The starting design was a 63-residue minibinder that laid two helices against a VOC domain-containing protein from Actinomycetes, covering several of its strands and the neighbouring loops.

Target sequence: MAEQVAPAGGVGVRVVDMKLELVPIPVADVDRAKAFYADRLGFSVDVDVQPADGVRVVQVTPPGSSCSIGFGTGLAAYEGAPGSIRALHLVVADIDRARADLVDRGVDVEPVVDVGGGVRYAAFADPDGNTLTLQEMAWRTGQAF

Starting sequence: MSEKNLTPKERRLLRFKRKMSRLEGVMYQVAEELGIDPSDDQLAKELRRGKENIEREYEEEKR

A model of the two together, with the target as the first chain:
């Protein structure tokens, strides 16, 4: 019996709900990266396992998020050039407070810049050079966050 | 349901379920990608240890 495929002639493209919940990033030193994300940034360590020789998987999750950052060894998802990810955005309710907290924990966070349209940024990098951006949006502060 | 609208108990449970689901998913992904039998001793030990750690964290967070 032939496999049925929905006709292409339907109205518009249907897109099911999707939630991006894991972003792999390349790092040169898994323990160093884990310490940065967990100890410096305060992310929850959801996974840290070594299921086979040469295979390590770490997943860390920002407080209040369902999306994790993953890194490790021995799997194709982690084979990119260490430090090659740019501008992962971390939305915060109060960028001045968030930046101050990270600076107090020893993270070198760039000064807050106003990029217009009610949006402010503050950039920083992990130990491998992957970059992240704190982002505040005027319509998503306080309870609106 | 958004995490910012959850009670502390609900947040704790959501985190527990997320960690359990992620742990199992990683183990199956590794087994499939590397051709490891799901009954492999090291893989099974890591899965069991991971579940025990997640359960311990959950009970400790209730205090």
């Amino acid at each position: 019996m032939a496999e049925q495929v929905a006709p292409a002639g339907g109205v518009g493209v249907r897109v099911v709900d999707m939630k991006l919940e894991l972003v792999p990033i390349p790092v040169a030193d898994v323990d160093r990266a884990k310490a940065f994300y967990a100890d410096r940034l305060g992310f929850s360590v959801d996974v840290d396992v070594q299921p086979a020789d040469g295979v390590r998987v770490v997943q860390v999750t920002p407080p209040g998020s369902s999306c994790s950052i993953g890194f490790g060894t021995g799997l194709a998802a982690y084979e990119g050039a260490p430090g090659s990810i740019r501008a992962l955005h971390l939305v915060v309710a109060d960028i001045d407070r968030a930046r101050a907290d990270l600076v107090d924990r020893g993270v070198d966070v760039e000064p807050v810049v106003d990029v217009g349209g009610g949006v402010r940024y503050a950039a920083f990098a992990d130990p491998d050079g992957n970059t992240l951006t704190l982002q505040e949006m005027a319509w998503r502060t306080g309870q609106a966050f | 349901m958004s995490e910012k609208n959850l009670t502390p108990k609900e947040r704790r449970l959501l985190r527990f379920k997320r960690k359990m689901s992620r742990l199992e998913g990683v183990m199956y992904q590794v087994a499939e990608e590397l051709g490891i039998d799901p009954s492999d001793d090291q893989l099974a030990k890591e899965l069991r240890r991971g579940k025990e750690n997640i359960e311990r964290e959950y009970e400790e967070e209730k205090r």

All structures and effects on binding described here were inferred by computation, and none was observed in an experiment.

On the binder's first helix, R18 and R22 formed salt bridges with target D46 and E21 respectively, and K19 hydrogen-bonded to the backbone of target V45. Further along, binder V26, M27, V30 and L34 covered a nonpolar patch made of target V47, V49, P51, V55, V57 and L75, while binder E33 bonded to the backbone of target A76. From the second helix, Q42 and E46 both bonded to the backbone of target Q50. Each trial made substitutions in the binder and was compared with the parent, the best design up to that point.

Trial 1 made E46D in the second helix, and the modelled interface deteriorated. The glutamate had lain against target Q50 and P51 while bonding to the Q50 backbone. Aspartate keeps the charge but is one carbon shorter, and it only grazed those residues. Binder Q42 also lost its hold on target Q50, P51 and A52, so the shortfall in reach seems to have loosened the neighbouring turn of helix too.

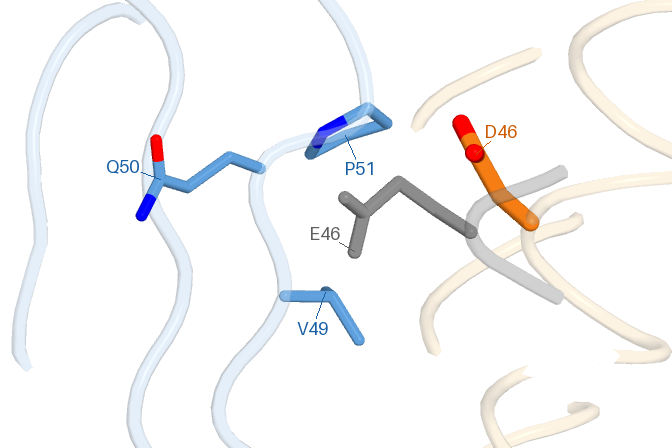
E46D with target V49, Q50 and P51, showing the old side chain in gray, the new one in orange and the target's residues in blue. In every panel, a dashed line is a polar contact in that particular model; some don't hold up in repeat predictions, and the text doesn't count them.

Trial 2, L43F, outperformed the parent in silico. The leucine, also in the second helix, had hardly reached target P51, whereas the phenylalanine rested against it. Aromatic rings sit well on proline, which is a plausible source of the gain, although other contacts changed as well. Binder R49 found the backbone of target D48, binder K19 moved its hydrogen bond from target V45 to S44, and contacts with target T61 and L75 were lost. F43 was carried forward.

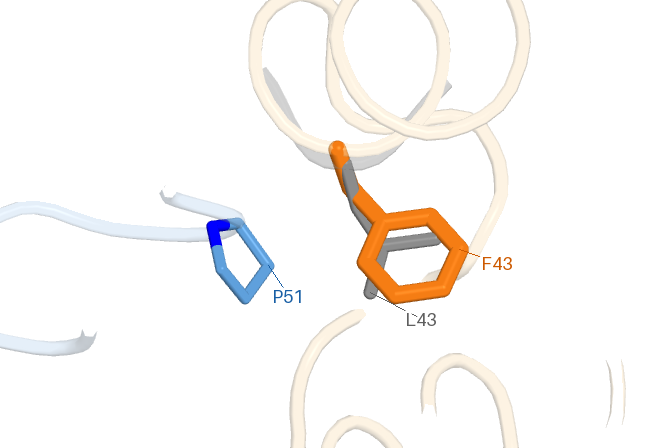
L43F beside target P51.

In trial 3, V30E ranked far lower. The valine sat on the first helix against target P51 and L75, and the glutamate still touched both. The likely cost was chemical, since a carboxylate pressed onto nonpolar side chains gives up water without gaining a partner. Binder E33 also lost its bond to the backbone of target A76.

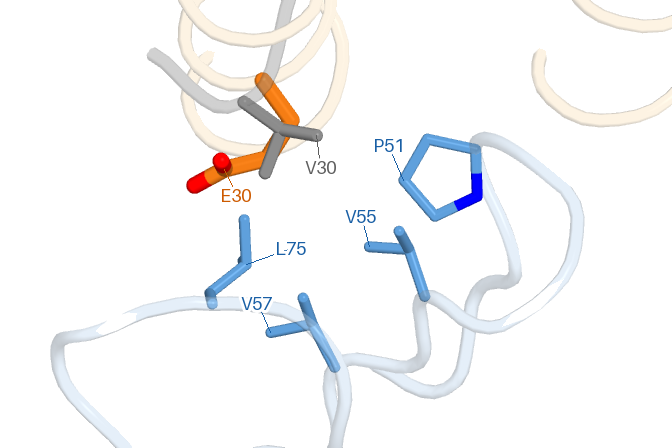
V30E among target P51, V55, V57 and L75.

Trial 4 introduced I54Y in the second helix, which was disfavored by the calculation. The isoleucine had only brushed target D46, and the tyrosine reached far enough to hydrogen-bond to its backbone. However, binder K19 lost its contacts with target S44 and D46, and binder E33 lost its bond to target A76. The larger ring may have displaced more than its new bond was worth.

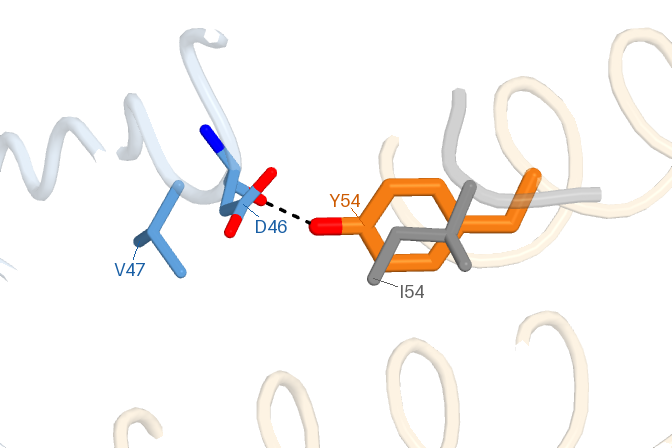
I54Y near target D46 and V47.

Q42R, in trial 5, underperformed in silico. The glutamine had bonded to the backbone of target Q50 and lain along P51 and A52. The arginine kept contact with A52 but extended to target D53, forming a salt bridge and leaving Q50 and P51 behind. A charge pair on a loop probably competes with water and was a poor exchange for the close backbone fit.

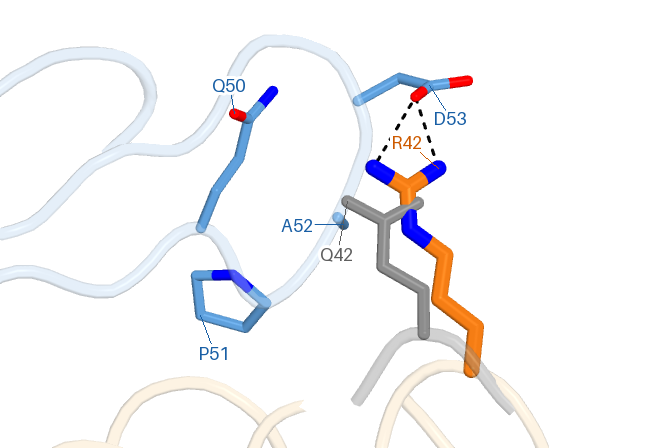
Q42R with target Q50, P51, A52 and D53.

Trial 6 repeated E46D on the parent carrying F43, and the modelled interface deteriorated sharply. Again the aspartate lost the glutamate's bond to target Q50 and made only glancing contact with Q50 and P51, and again binder Q42 came away from that loop. The phenylalanine nearby did not compensate for the shorter side chain.

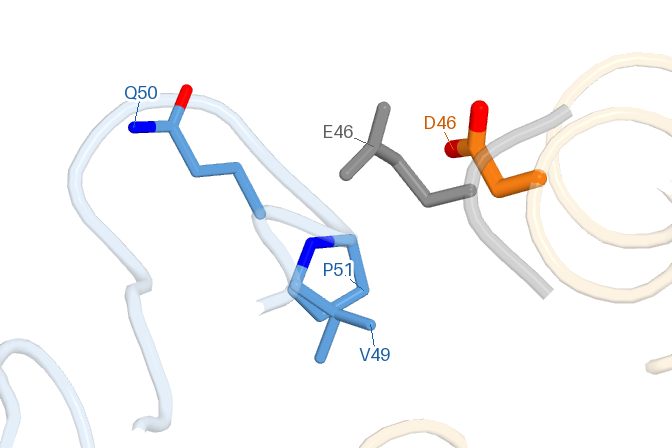
E46D next to target V49, Q50 and P51.

Trial 7 placed E46L at the same position and ranked lower. Leucine preserved contact with target P51, but its side chain cannot hydrogen-bond, and the link to the Q50 backbone disappeared. Binder Q42 lost its own contacts with Q50 and P51. Nonpolar contact alone appeared insufficient here.

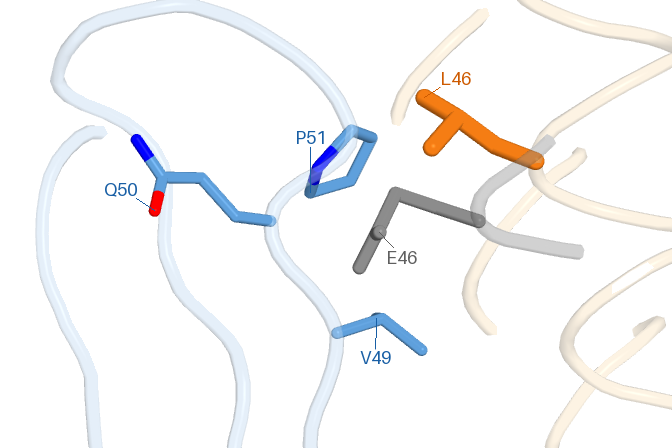
E46L facing target V49, Q50 and P51.

In trial 8, E46Y was expected to hurt binding. The tyrosine spread over target Q50, P51 and A52 and hydrogen-bonded to Q50 and D53, though the glutamate's bond to the Q50 backbone was gone. On the first helix, binder R22 lost its salt bridge with target E21 and its bond to S66, picking up target Q59. The broader local contact may have come at the price of a poorer fit elsewhere.

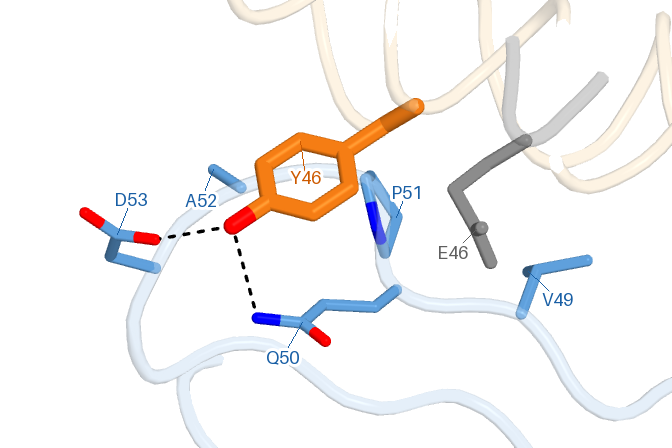
E46Y with target V49, Q50, P51, A52 and D53.

Trial 9 reversed a charge on the first helix with R22E, and the design underperformed in silico. The arginine had bonded to the backbones of target E21 and S66 and to S68, besides pairing with the charge of E21. Glutamate made none of these bonds and sat close to the like charge of target D46, which probably repelled it.

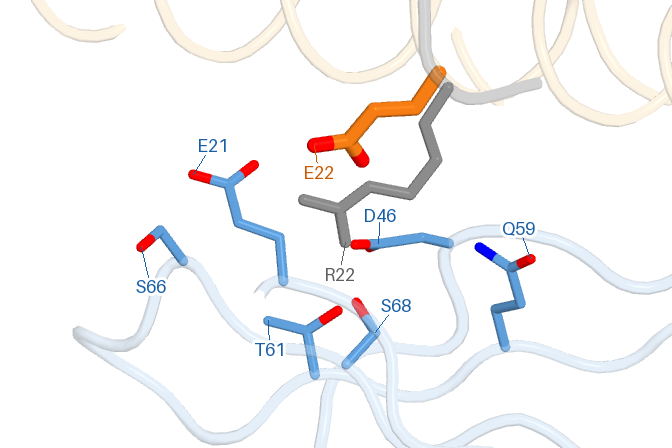
R22E amid target E21, D46, Q59, T61, S66 and S68.

With R22Q in trial 10, the ranking was essentially unchanged, and the parent was retained. The glutamine gave up the arginine's bonds and only skimmed the surrounding target residues, including E21, S66 and S68. That so much could be lost without penalty suggests that the arginine contributed little on balance, perhaps because confining it was costly. It also points to the negative charge as the trouble with R22E.

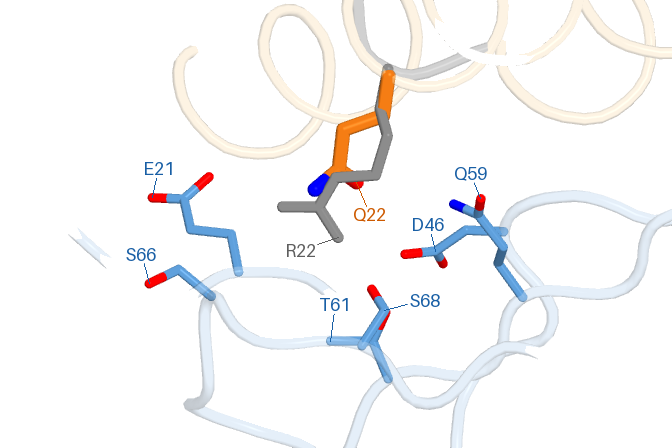
R22Q amid target E21, D46, Q59, T61, S66 and S68.

Trial 11, E33N, was strongly disfavored by the calculation. The glutamate, late in the first helix, had bonded to the backbone of target A76, while the shorter asparagine had no lasting contact with the target. Binder E46 also lost its bond to target Q50. The long side chain may have been securing this edge of the interface.

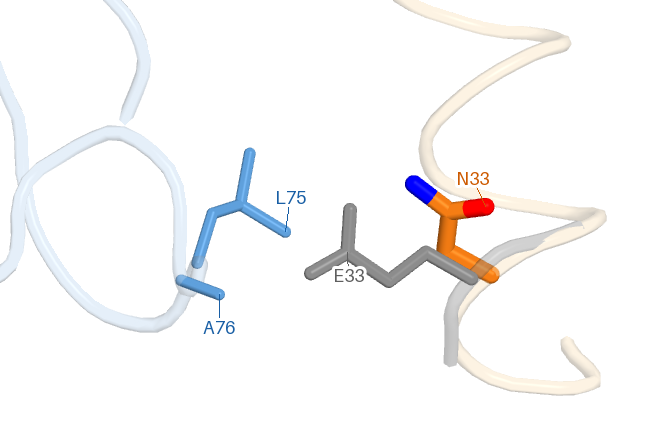
E33N near target L75 and A76.

Trial 12 combined L34H and E46Q, and the modelled interface improved. At the end of the first helix, the leucine had touched target V55 and L75. The histidine kept V55 and exchanged the L75 contact for a hydrogen bond to the backbone of target G74, a sensible match where a nonpolar patch meets a loop. Binder Q46 retained the glutamate's contacts, including the Q50 backbone bond, and added target V49. Binder R18 also gained a salt bridge with target E21, though this put it near the like charge of target K19. This trial alone could not divide the credit, and both substitutions were carried forward.

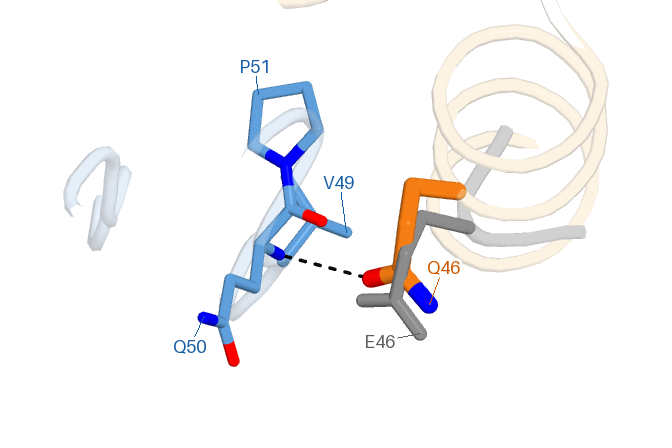
E46Q, one of the trial's two substitutions, with target V49, Q50 and P51.

In trial 13, R22K ranked higher. Like the arginine, the lysine lay against target E21, L22 and S68 and bonded to S68 and the backbones of E21 and S66, but it formed no salt bridge with E21. The contacts do not readily explain the gain. The smaller charged tip may have fitted more easily, with binder R18 already pairing with E21. K22 joined the parent.

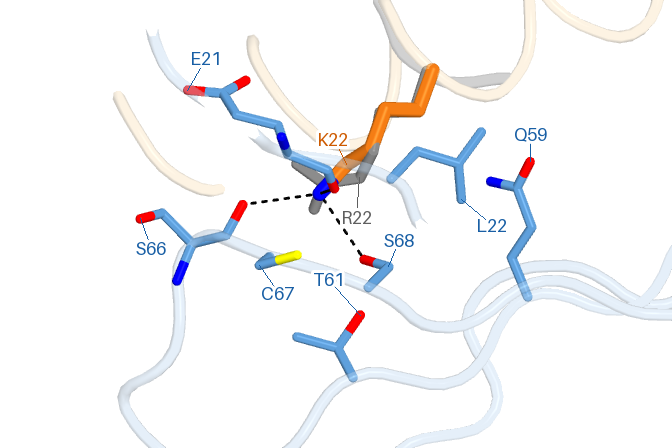
R22K with target E21, L22, Q59, T61, S66, C67 and S68.

Trial 14 made I36W in the loop between the binder's helices, and it underperformed by a wide margin in silico. The isoleucine had been at the fringe of target P51 and A52, and the tryptophan made firm contact with both. The binder changed its placement, however, and its R18 left target E21 for D46 and T61. The bulky ring seems to have been accommodated only by moving the whole binder.

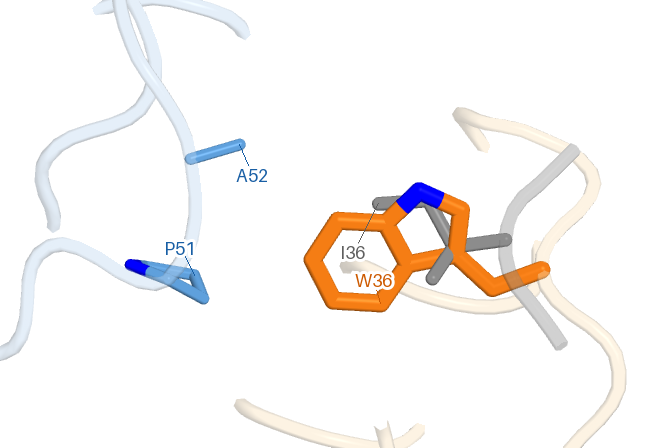
I36W beside target P51 and A52.

K19R, in trial 15, was expected to hurt binding greatly. The binder's lysine, on the first helix, had formed a salt bridge with target D46. The arginine stayed against D46 but bonded to its backbone instead. The binder again settled differently, with R18 losing target E21 and the N-terminal loop making new contacts. Keeping the charge was not enough, possibly because the broader arginine tip needed a different geometry.

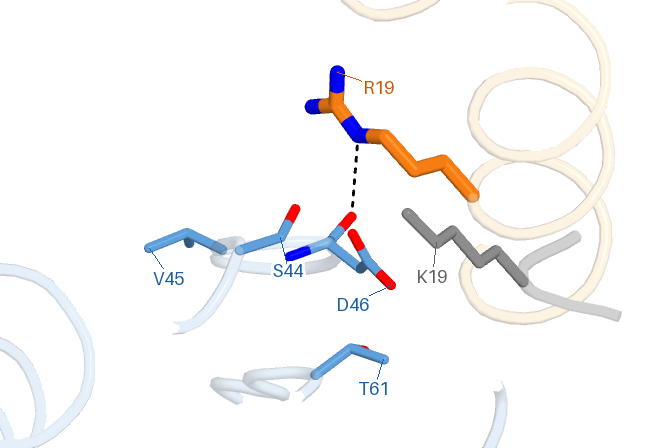
K19R with target S44, V45, D46 and T61.

Trial 16 paired E3A with E33S, and the design ranked much lower. Binder E3, in the N-terminal loop, had scarcely met target S66, and the alanine made no stable contact. Binder E33 had lain against target L75 and A76 and bonded to the A76 backbone, whereas the serine just grazed L75. The binder also moved on the target, and its R18 left target E21. E33S is the likelier cause given the result of E33N, but the two substitutions were not separated.

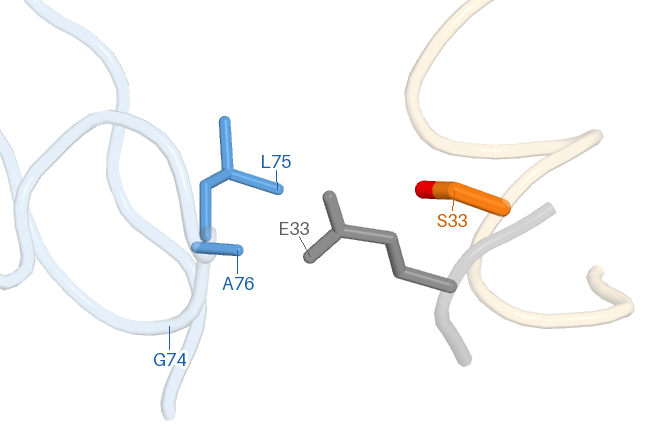
E33S, one of the trial's two substitutions, near target G74, L75 and A76.

Trial 17 restored the starting residue with Q46E, and the calculation showed no clear preference. The glutamate lost the glutamine's contact with target V49 but kept Q50, P51 and the Q50 backbone bond, and binder R49 regained its bond to target D48. Length and hydrogen bonding thus seemed to matter more than charge here. The result also suggests that L34H supplied most of the gain in trial 12, although the parent had since acquired K22. Q46 was retained.

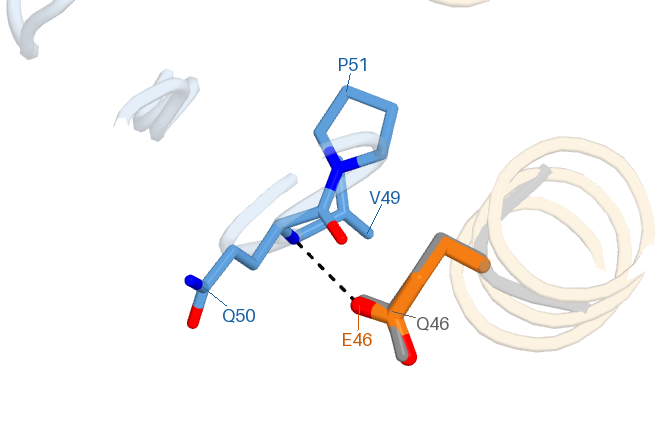
Q46E with target V49, Q50 and P51.

In trial 18, Q29H caused the modelled interface to deteriorate markedly. The glutamine, on the first helix, had only lightly touched target L75 and A77, and the histidine lightly touched L75. Elsewhere, binder K22 lost contact with target L22 and binder N53 lost its bond to the backbone of target V45. These modest changes do not explain the size of the drop.

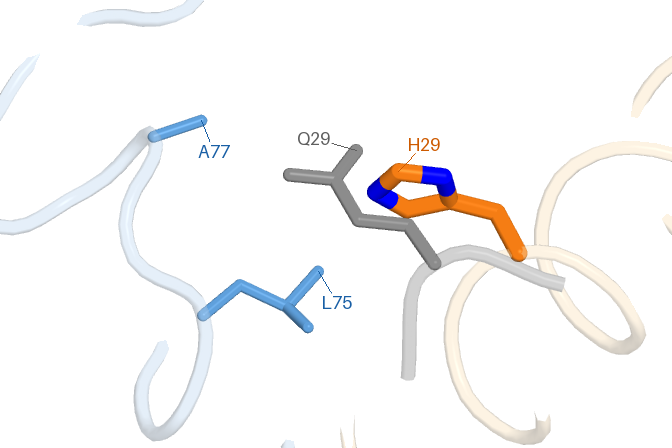
Q29H near target L75 and A77.

The best design overall came from trial 13 and carried R22K, L34H, L43F and E46Q. It ranked far higher than the starting design, and its interface was predicted with confidence.

Final sequence: MSEKNLTPKERRLLRFKRKMSKLEGVMYQVAEEHGIDPSDDQFAKQLRRGKENIEREYEEEKR

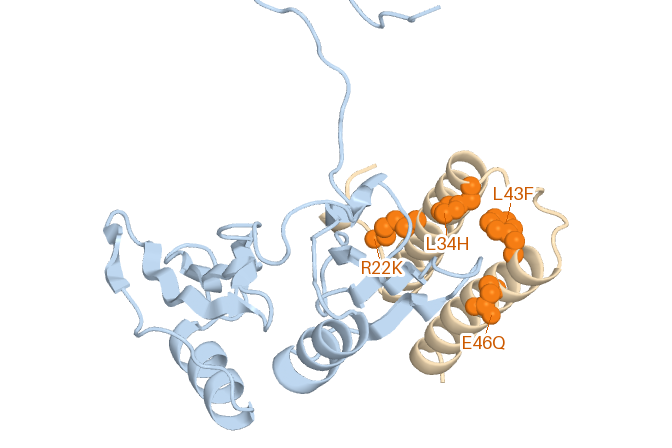
The final complex, with the target in pale blue, the binder in pale orange and the side chains that differ from the start as orange spheres.

The predictions favor a binder that covers this target's nonpolar patch and hydrogen-bonds to the backbone around it. In the final model, binder L23, V26, M27 and V30 covered target V47, V57, P51, V55 and L75, with phenylalanine preferred over leucine at position 43 against P51. Around that centre, the calculation favored glutamine at 42 and either glutamine or glutamate at 46 for the target Q50 backbone, glutamate at 33 for the A76 backbone, and probably histidine at 34 for the G74 backbone. At the acidic end of the site, lysine was preferred over arginine both at binder position 19, facing target D46, and at 22, among target E21, S66 and S68, while binder R18 paired with E21.

The predictions argue against a negative charge at binder position 22 or 30, shorter side chains at 33 or 46, leucine at 46 and histidine at 29. They also disfavor large aromatics at 36, 46 and 54 and arginine at 42, all of which made new local contacts but lost existing ones and ranked lower.